# Side-chain changes in a nanobody designed against a DUF4440 protein

The surface covered by the starting nanobody lies mainly on the β-strands of a bacterial DUF4440 domain-containing protein. It is largely nonpolar, made of aliphatic and aromatic side chains with a few polar and charged ones among them. All structures and binding effects described here are computed estimates, plausible but never measured.

Target sequence: MKVKVLSIKPLTEDVAIVLTASGAGKDATIRYEKLQTLMMIRRSDRWTCAAFQNTDMSPRAKSLYNSSQ

Starting nanobody: QVQLVESGGGLVQAGGSLRLSCAASRRILMIYSMAWFRQAPGKEREFVAKIRWSSGSTTYGDSVKGRFTISRDKGKNTVYLQMDSLKPEDTAVYYCAAEILFDTPEFTFTNYYWGQGTQVTVSS

This is the structural model for those sequences.
């Protein structure tokens, strides 16, 4: 499994939303098929994942995230 | 979008010392560890040292153990590499890296940010 960070959006100094894509394959043939949303929070100087969702890509999302490479 | 800046490189005689610094911008969130790598002309990039950001725990490459010391200042978002007993073989471009760990309920993955590098040249 390969994971690619699509964006990191800080909401506060202690909260960030992270969007990722995951897929399968080897080397240049990775096909991304799922999207993840992470709510990352900082507690006691450590970042942890406070909320997580893993969803299948729509056909439009597959086109967008697999056409870039 | 480079957000790591190395400094402190230069020319030094064998047996001498240098101290490298790497400042991470506030835009690099969620730092798990920071590390130094180096690359000499015609060679593959080599791991030098790593420090766990929260605990301060350190790891060193075999070729630098006992001579190099990594440290950090969390208040300045800065990592340091003290290089003592320098040898001509230490000549390289030194790169700072920040490791970001994402530990989710379903899987764990990491992402790296790299600095531009600073030249260290050790003459005999």
């Amino acid at each position: 499994m390969k994971v690619k960070v699509l964006s990191i959006k800080p909401l506060t100094e202690d909260v960030a939303i992270v969007l990722t894509a995951s897929g399968a394959g080897k080397d240049a043939t990775i096909r991304y098929e799922k999207l993840q949303t992470l709510m990352m929070i900082r507690r006691s100087d450590r970042w942890t994942c406070a909320a997580f969702q893993n969803t299948d890509m729509s056909p439009r999302a597959k086109s967008l995230y697999n056409s870039s490479q | 979008q480079v957000q790591l800046v190395e400094s402190g490189g230069g020319l030094v005689q064998a047996g001498g010392s240098l101290r490298l610094s790497c400042a991470a911008s506030r835009r690099i969130l969620m730092i798990y560890s920071m590390a130094w790598f180096r690359q000499a002309p015609g060679k593959e990039r080599e791991f030098v040292a790593k420090i766990r950001w929260s605990s301060g725990s350190t790891t060193y490459g075999d070729s630098v153990k006992g001579r190099f010391t990594i440290s950090r200042d969390k208040g300045k978002n800065t990592v340091y590499l003290q290089m003592d007993s320098l040898k001509p073989e230490d000549t390289a471009v030194y790169y700072c890296a920040a490791e970001i760990l994402f530990d989710t309920p379903e899987f764990t993955f990491t992402n790296y940010y790299w600095g531009q590098g600073t030249q260290v040249t050790v003459s005999s």

Residues are numbered sequentially along each chain, without an antibody numbering scheme. Every change is made in the binder, and each round is compared with the template, the best design up to that point.

## Round 1: F107M

F107, in the binder's CDR3 loop, rests against target M1, V3, Q36 and F52. Replacing it with methionine is predicted to diminish binding sharply. The variant has no reliable placement on the target, which suggests that the starting design depends on this flat, rigid ring.

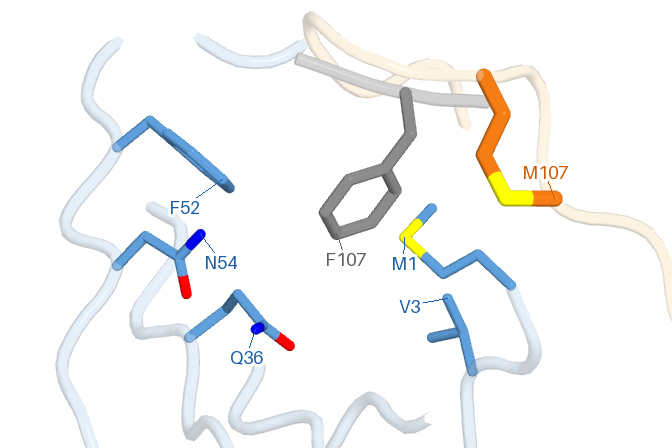
F107M near target M1, V3, Q36 and F52, with the old side chain gray, the new one orange and target residues blue. Only one of the repeated predictions is pictured each time, with dashes for its possible hydrogen bonds; the text counts only contacts that most of the models share.

## Round 2: S54L+F102V+F107A

S54 in CDR2 grazes target D45 and R46, while F102 in CDR3 covers target V5, V18, L38 and M40. F107 contacts the target as before. The modelled interface deteriorates severely, leaving no dependable pose. Shrinking both rings probably removes too much nonpolar surface, although S54L may contribute.

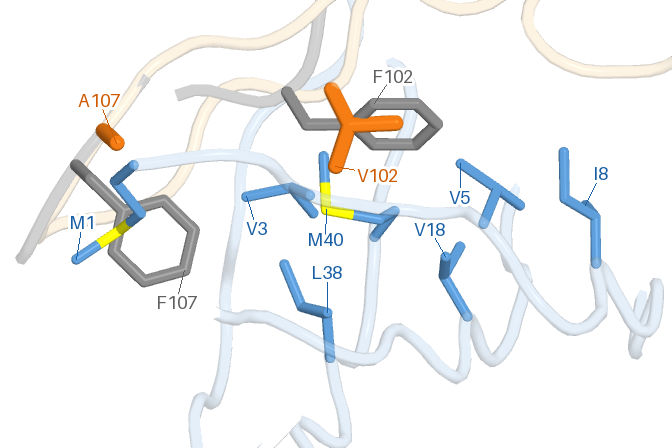
F102V and F107A beside target V3, V5, V18, L38 and M40.

## Round 3: F102M+T104R+Y113W

Besides F102, this round alters two other CDR3 residues: T104, lying against target L38 and F52, and Y113, which brushes target I8. The variant is predicted to bind far more weakly, and its position is uncertain. A long, charged arginine may suit that nonpolar spot poorly, but its effect is not isolated.

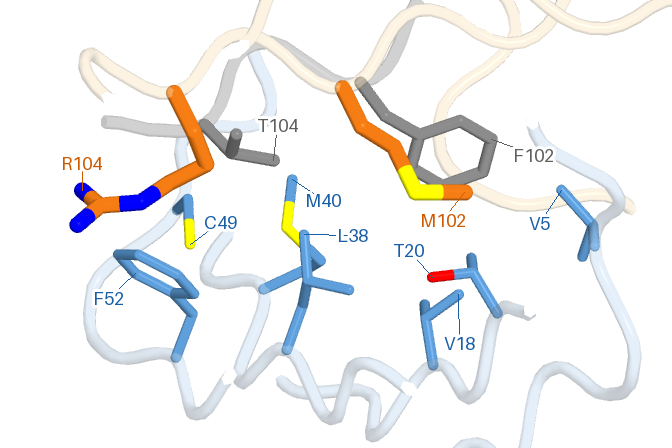
F102M and T104R among target V18, L38, M40 and F52.

## Round 4: F102N+E106D+F109Y

F102 is changed alongside E106, which lies on target F52 and hydrogen-bonds to target N54, and F109, which contacts target V3 and T20. Predicted binding falls steeply, with no trustworthy pose. Asparagine brings a polar amide to a greasy patch and the shorter aspartate may not reach N54, so several explanations are possible.

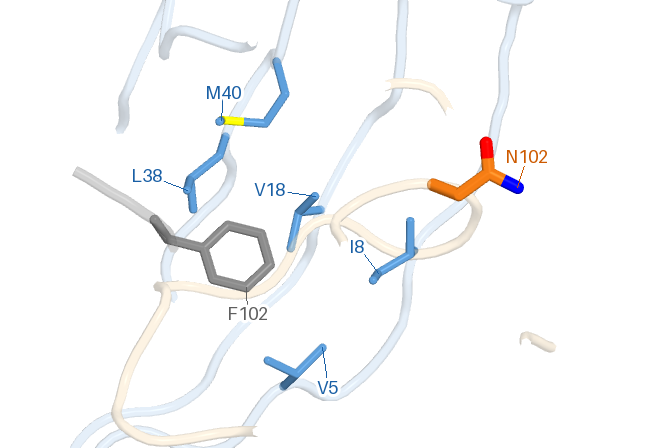
F102N, laid onto the template's pose, with target V5, V18, L38 and M40.

## Round 5: T104L+P105A

Binder T104 and P105 both lean on target F52, and T104 also meets target L38. Changing the pair is predicted to diminish binding greatly. No convincing complex emerges, perhaps because leucine crowds the site or because the loop loosens without proline.

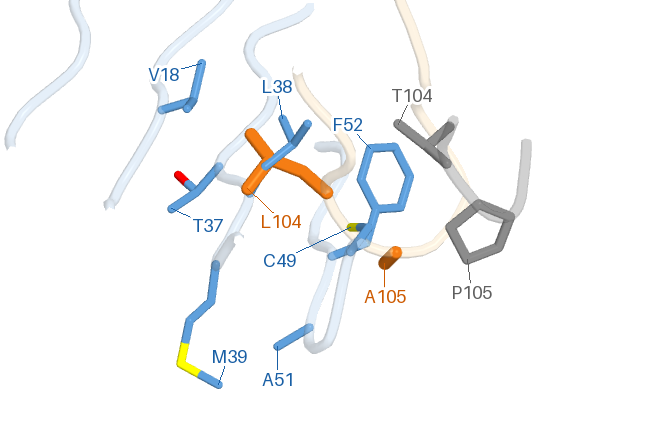
T104L and P105A, laid onto the template's pose, near target L38 and F52.

## Round 6: M30W+F102V+N111M

M30 in CDR1 nestles among target I8, V18, M40 and W47, next to the patch under F102. N111 in CDR3 touches target V5. Much weaker binding is predicted, and the variant cannot be placed reliably. Tryptophan may be too bulky or valine too small, but the changes cannot be judged separately.

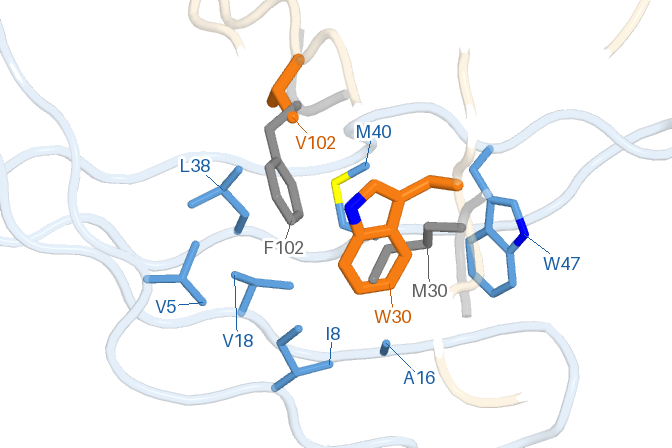
M30W and F102V with target I8, V18, L38, M40 and W47.

## Round 7: E106T+F107D

Binder E106 and F107 share target F52, with the glutamate also bonding to target N54 and the ring reaching target M1, V3 and Q36. The modelled interface deteriorates, and the pose is again uncertain. Likely costs are the lost hydrogen bond and a charge placed against mostly nonpolar neighbours.

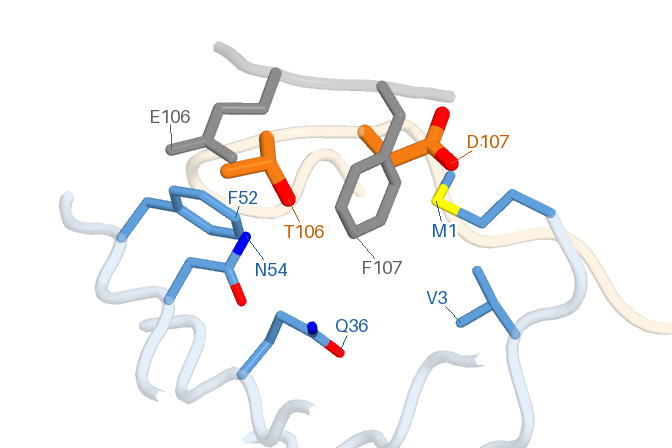
E106T and F107D, laid onto the template's pose, near target V3, F52 and N54.

## Round 8: S55G+I100M

Neither S55 in CDR2 nor I100 in CDR3 makes lasting contact with the target. Together the changes are predicted to boost binding, and the variant becomes the template. M100 reaches target I8, and G55 lightly touches target D45. Methionine's longer reach and glycine's backbone freedom could each help.

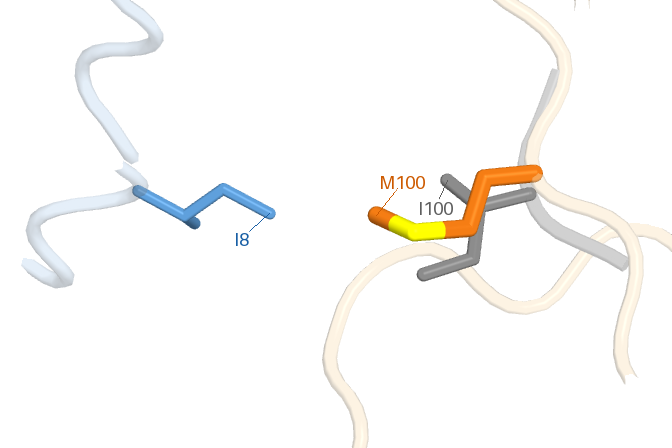
I100M beside target I8.

## Round 9: I28T+I31L+N111Q

I28 and I31, both in CDR1, have no stable target contact, whereas N111 touches target V5. This variant is predicted to bind more tightly, and all three changes are carried forward.

The binder shifts. L31 now lies against target I8 and W47, while T28 and Q111 make no persistent contact. Binder M30 leaves target I8 for P10, E13 and A16. Binder L29 lets go of target P10, and binder R27 loses a salt bridge to target E13. Leucine branches farther from the backbone than isoleucine, which may let it reach the nonpolar surface, though this round cannot assign it the credit.

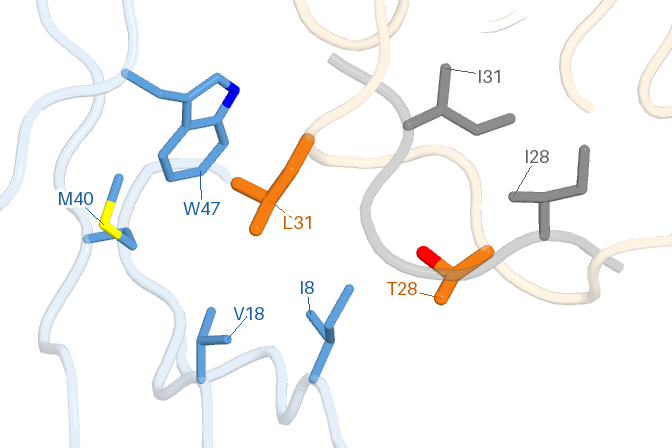
I31L and I28T, with the old binder laid onto the new pose, near target I8, V18, M40 and W47.

## Round 10: F109V

In the shifted pose, binder F109 sits on target V3 and V5. With valine in its place the modelled interface improves, giving a new template. V109 only skims those same residues, so the contacts do not explain the gain. The smaller side chain may let the rest of CDR3 settle more easily.

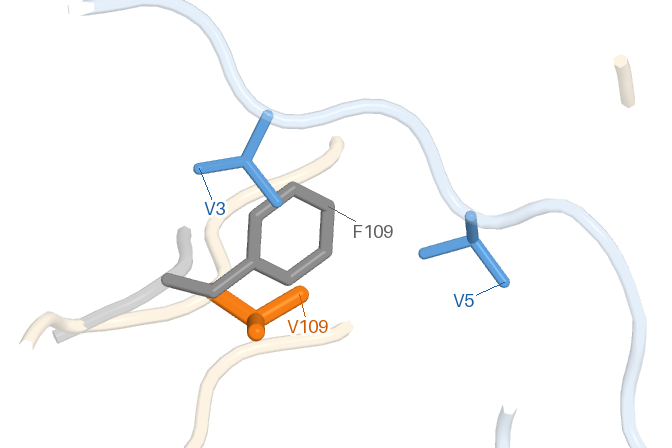
F109V next to target V3 and V5.

## Round 11: F102L+P105G

Binder F102 now contacts target L38 and M40, and P105 still touches target F52. Predicted binding is essentially unchanged, so the template stays. L102 keeps the ring's partners and adds target V18, while G105 loses contact. Elsewhere, binder V109 settles on target V3 and T20, and binder E106 packs less against target N54. Gains and losses appear to cancel.

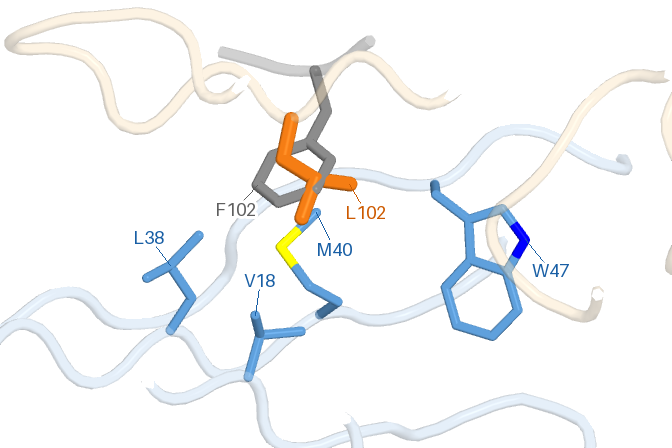
F102L with target V18, L38, M40 and W47.

## Round 12: Y112K

Y112 in CDR3 has no sustained contact with the target. Lysine makes little difference to predicted binding and is not retained. It also stays clear of the target, which probably explains the tolerance.

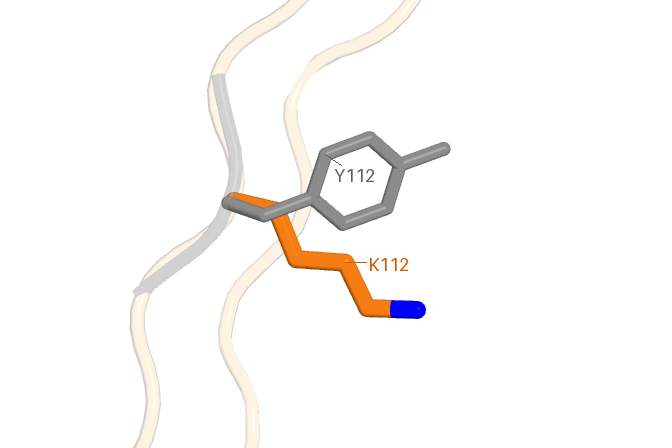
Y112K, with no target residue close enough to be drawn.

## Round 13: F102L+P105G+F107M

The changes of round 11 are joined by one at F107, which still lies on target M1, V3, Q36 and F52. The modelled interface holds level, and the template is kept. L102 again adds target V18 and G105 loses contact. M107 retains the ring's partners except M1, and binder E106 loses its hydrogen bond to target N54. Compared with round 11, F107M costs little, so its large effect in round 1 seems to depend on the surrounding design.

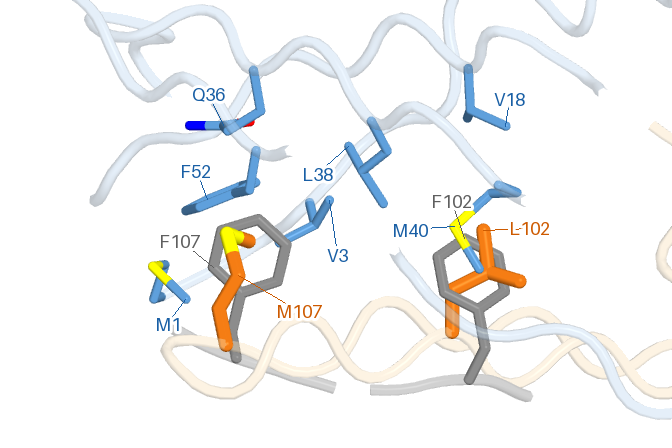
F102L and F107M with target V3, V18, Q36, L38, M40 and F52.

## Round 14: L31I+F102L

Binder L31 contacts target I8, M40 and W47, sharing M40 with F102. The pair of changes is predicted to diminish binding drastically. I31 loses its hold, L102 trades target L38 for V18, and the binder moves, with its M30 returning to target I8. Since F102L is tolerated in rounds 11 and 13, isoleucine's shape is the likelier cause.

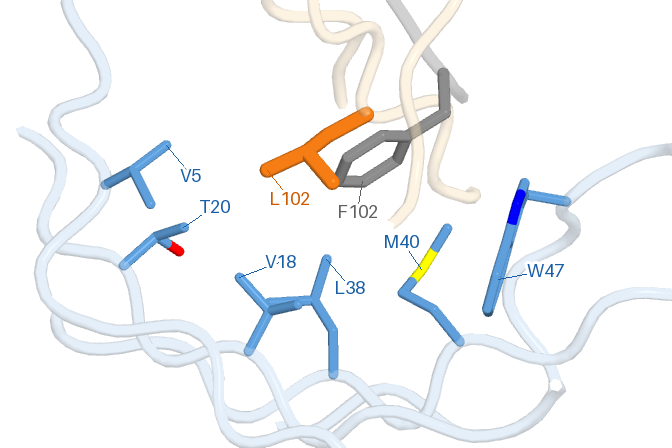
F102L near target V18, L38, M40 and W47.

## Round 15: R26N+M30Q+S54T

In CDR1, R26 grazes target I8 and M30 lies against target P10, E13, A16 and W47. S54 in CDR2 touches target R42. The variant is predicted to bind more weakly.

N26 makes no contact, and T54 adds target E13. Q30 stays on target P10 and W47, hydrogen-bonds to the backbone of target T12 and E13, and bonds to W47 through its own backbone. However, binder L31, F102 and T104 lose target I8, M40 and L38, respectively. The new bonds, and F102's new contacts with target V5 and T20, apparently do not repay these losses.

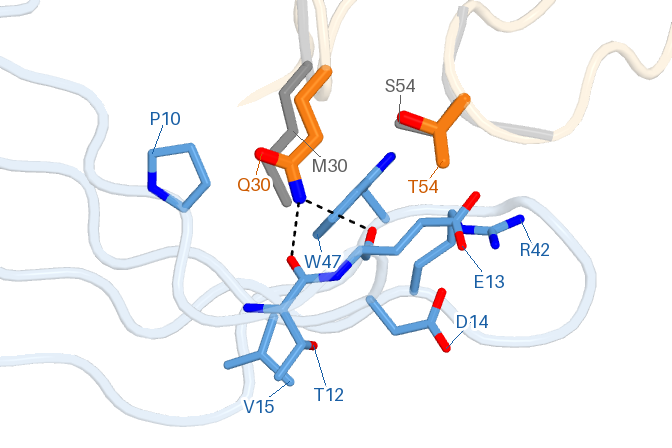
M30Q and S54T near target P10, T12, E13, R42 and W47.

## Round 16: F102L+F107M

The binder's rings at 102, on target L38 and M40, and at 107, on target M1, V3, Q36 and F52, are replaced while P105 remains. Predicted binding stays about the same, as does the choice of template. L102 adds target V18, whereas M107 keeps only target M1 and Q36. New contacts from binder L31, T104 and V109 may offset that loss.

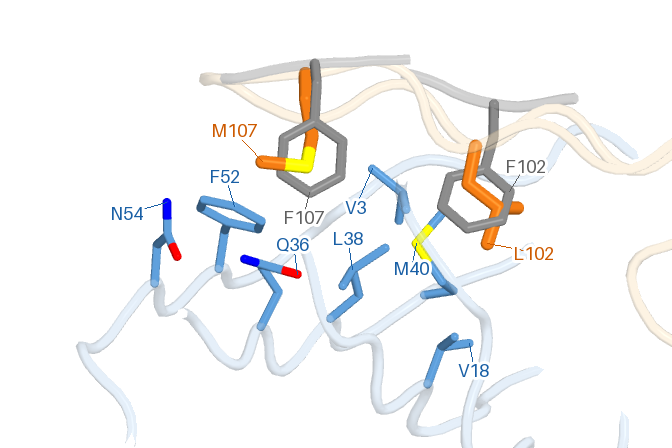
F102L and F107M beside target V3, V18, Q36, L38, M40 and F52.

## Round 17: L29S+L31I+F102L

L29 in CDR1, now without steady target contact, is changed together with L31 and F102, which meet at target M40. The modelled interface deteriorates sharply. S29 and I31 both stay off the target, L102 contacts target V18 and M40, and the pose shifts, separating binder R52 from target D45 and R46. As in round 14, the loss of leucine at 31 is the probable cause.

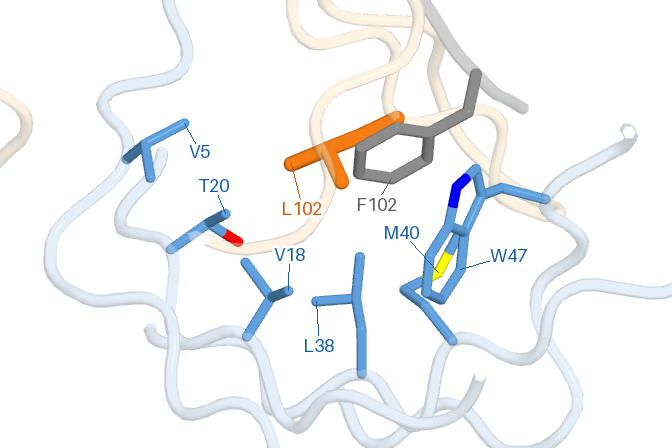
F102L among target V5, V18, L38 and M40.

## Round 18: P105G+F107M

Binder P105 and F107, which both touch target F52, are changed while F102 remains. Weaker binding is predicted. G105 loses contact, M107 gives up target M1, and binder E106 parts from target N54. Round 13 differs only by F102L and holds level, so leucine compensates here, possibly through its contact with target V18.

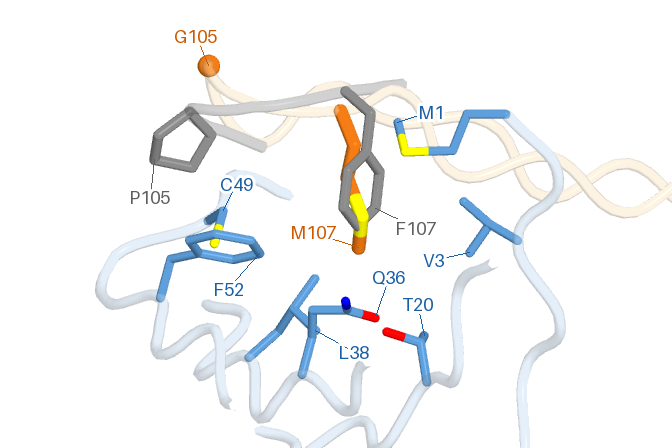
P105G and F107M near target M1, V3, Q36 and F52.

## The final design and what the target favors

The best design is the template from round 10, carrying I28T+I31L+S55G+I100M+F109V+N111Q. It is predicted to bind far more tightly than the starting nanobody, with moderate confidence in the modelled interface.

Final nanobody: QVQLVESGGGLVQAGGSLRLSCAASRRTLMLYSMAWFRQAPGKEREFVAKIRWSGGSTTYGDSVKGRFTISRDKGKNTVYLQMDSLKPEDTAVYYCAAEMLFDTPEFTVTQYYWGQGTQVTVSS

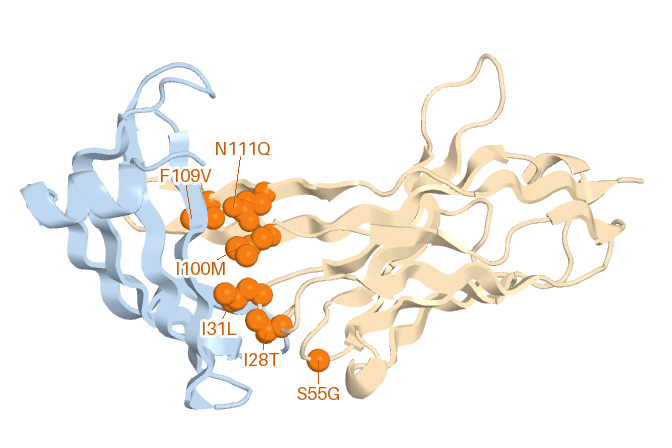
The final complex, with the target pale blue, the binder pale orange and side chains that differ from the start as orange spheres.

The predictions favor nonpolar side chains of the right shape across the target's strands. In CDR1, methionine at 30 covers target P10, A16 and W47, and leucine at 31 covers target I8, M40 and W47. In CDR3, position 102 suits phenylalanine, or in some combinations leucine, against target L38 and M40. Binder T104, P105, E106 and F107 gather around target F52, with phenylalanine the safest choice at 107. Valine is preferred to phenylalanine at 109, and methionine at 100 arrived together with G55 in a favorable round.

Polar contacts complete the interface. Binder E106 hydrogen-bonds to target N54, and binder G55, G56 and S57 bond to target D45 through backbone groups and the serine hydroxyl. Binder R52 also meets D45, although it sits near the like-charged target R46.

The predictions argue against isoleucine at 31, and against changing both P105 and F107 while F102 remains. Small or polar residues at 102 and 107, tryptophan or glutamine at 30, and arginine at 104 are also best avoided, with the caveat that each was tested only alongside other changes.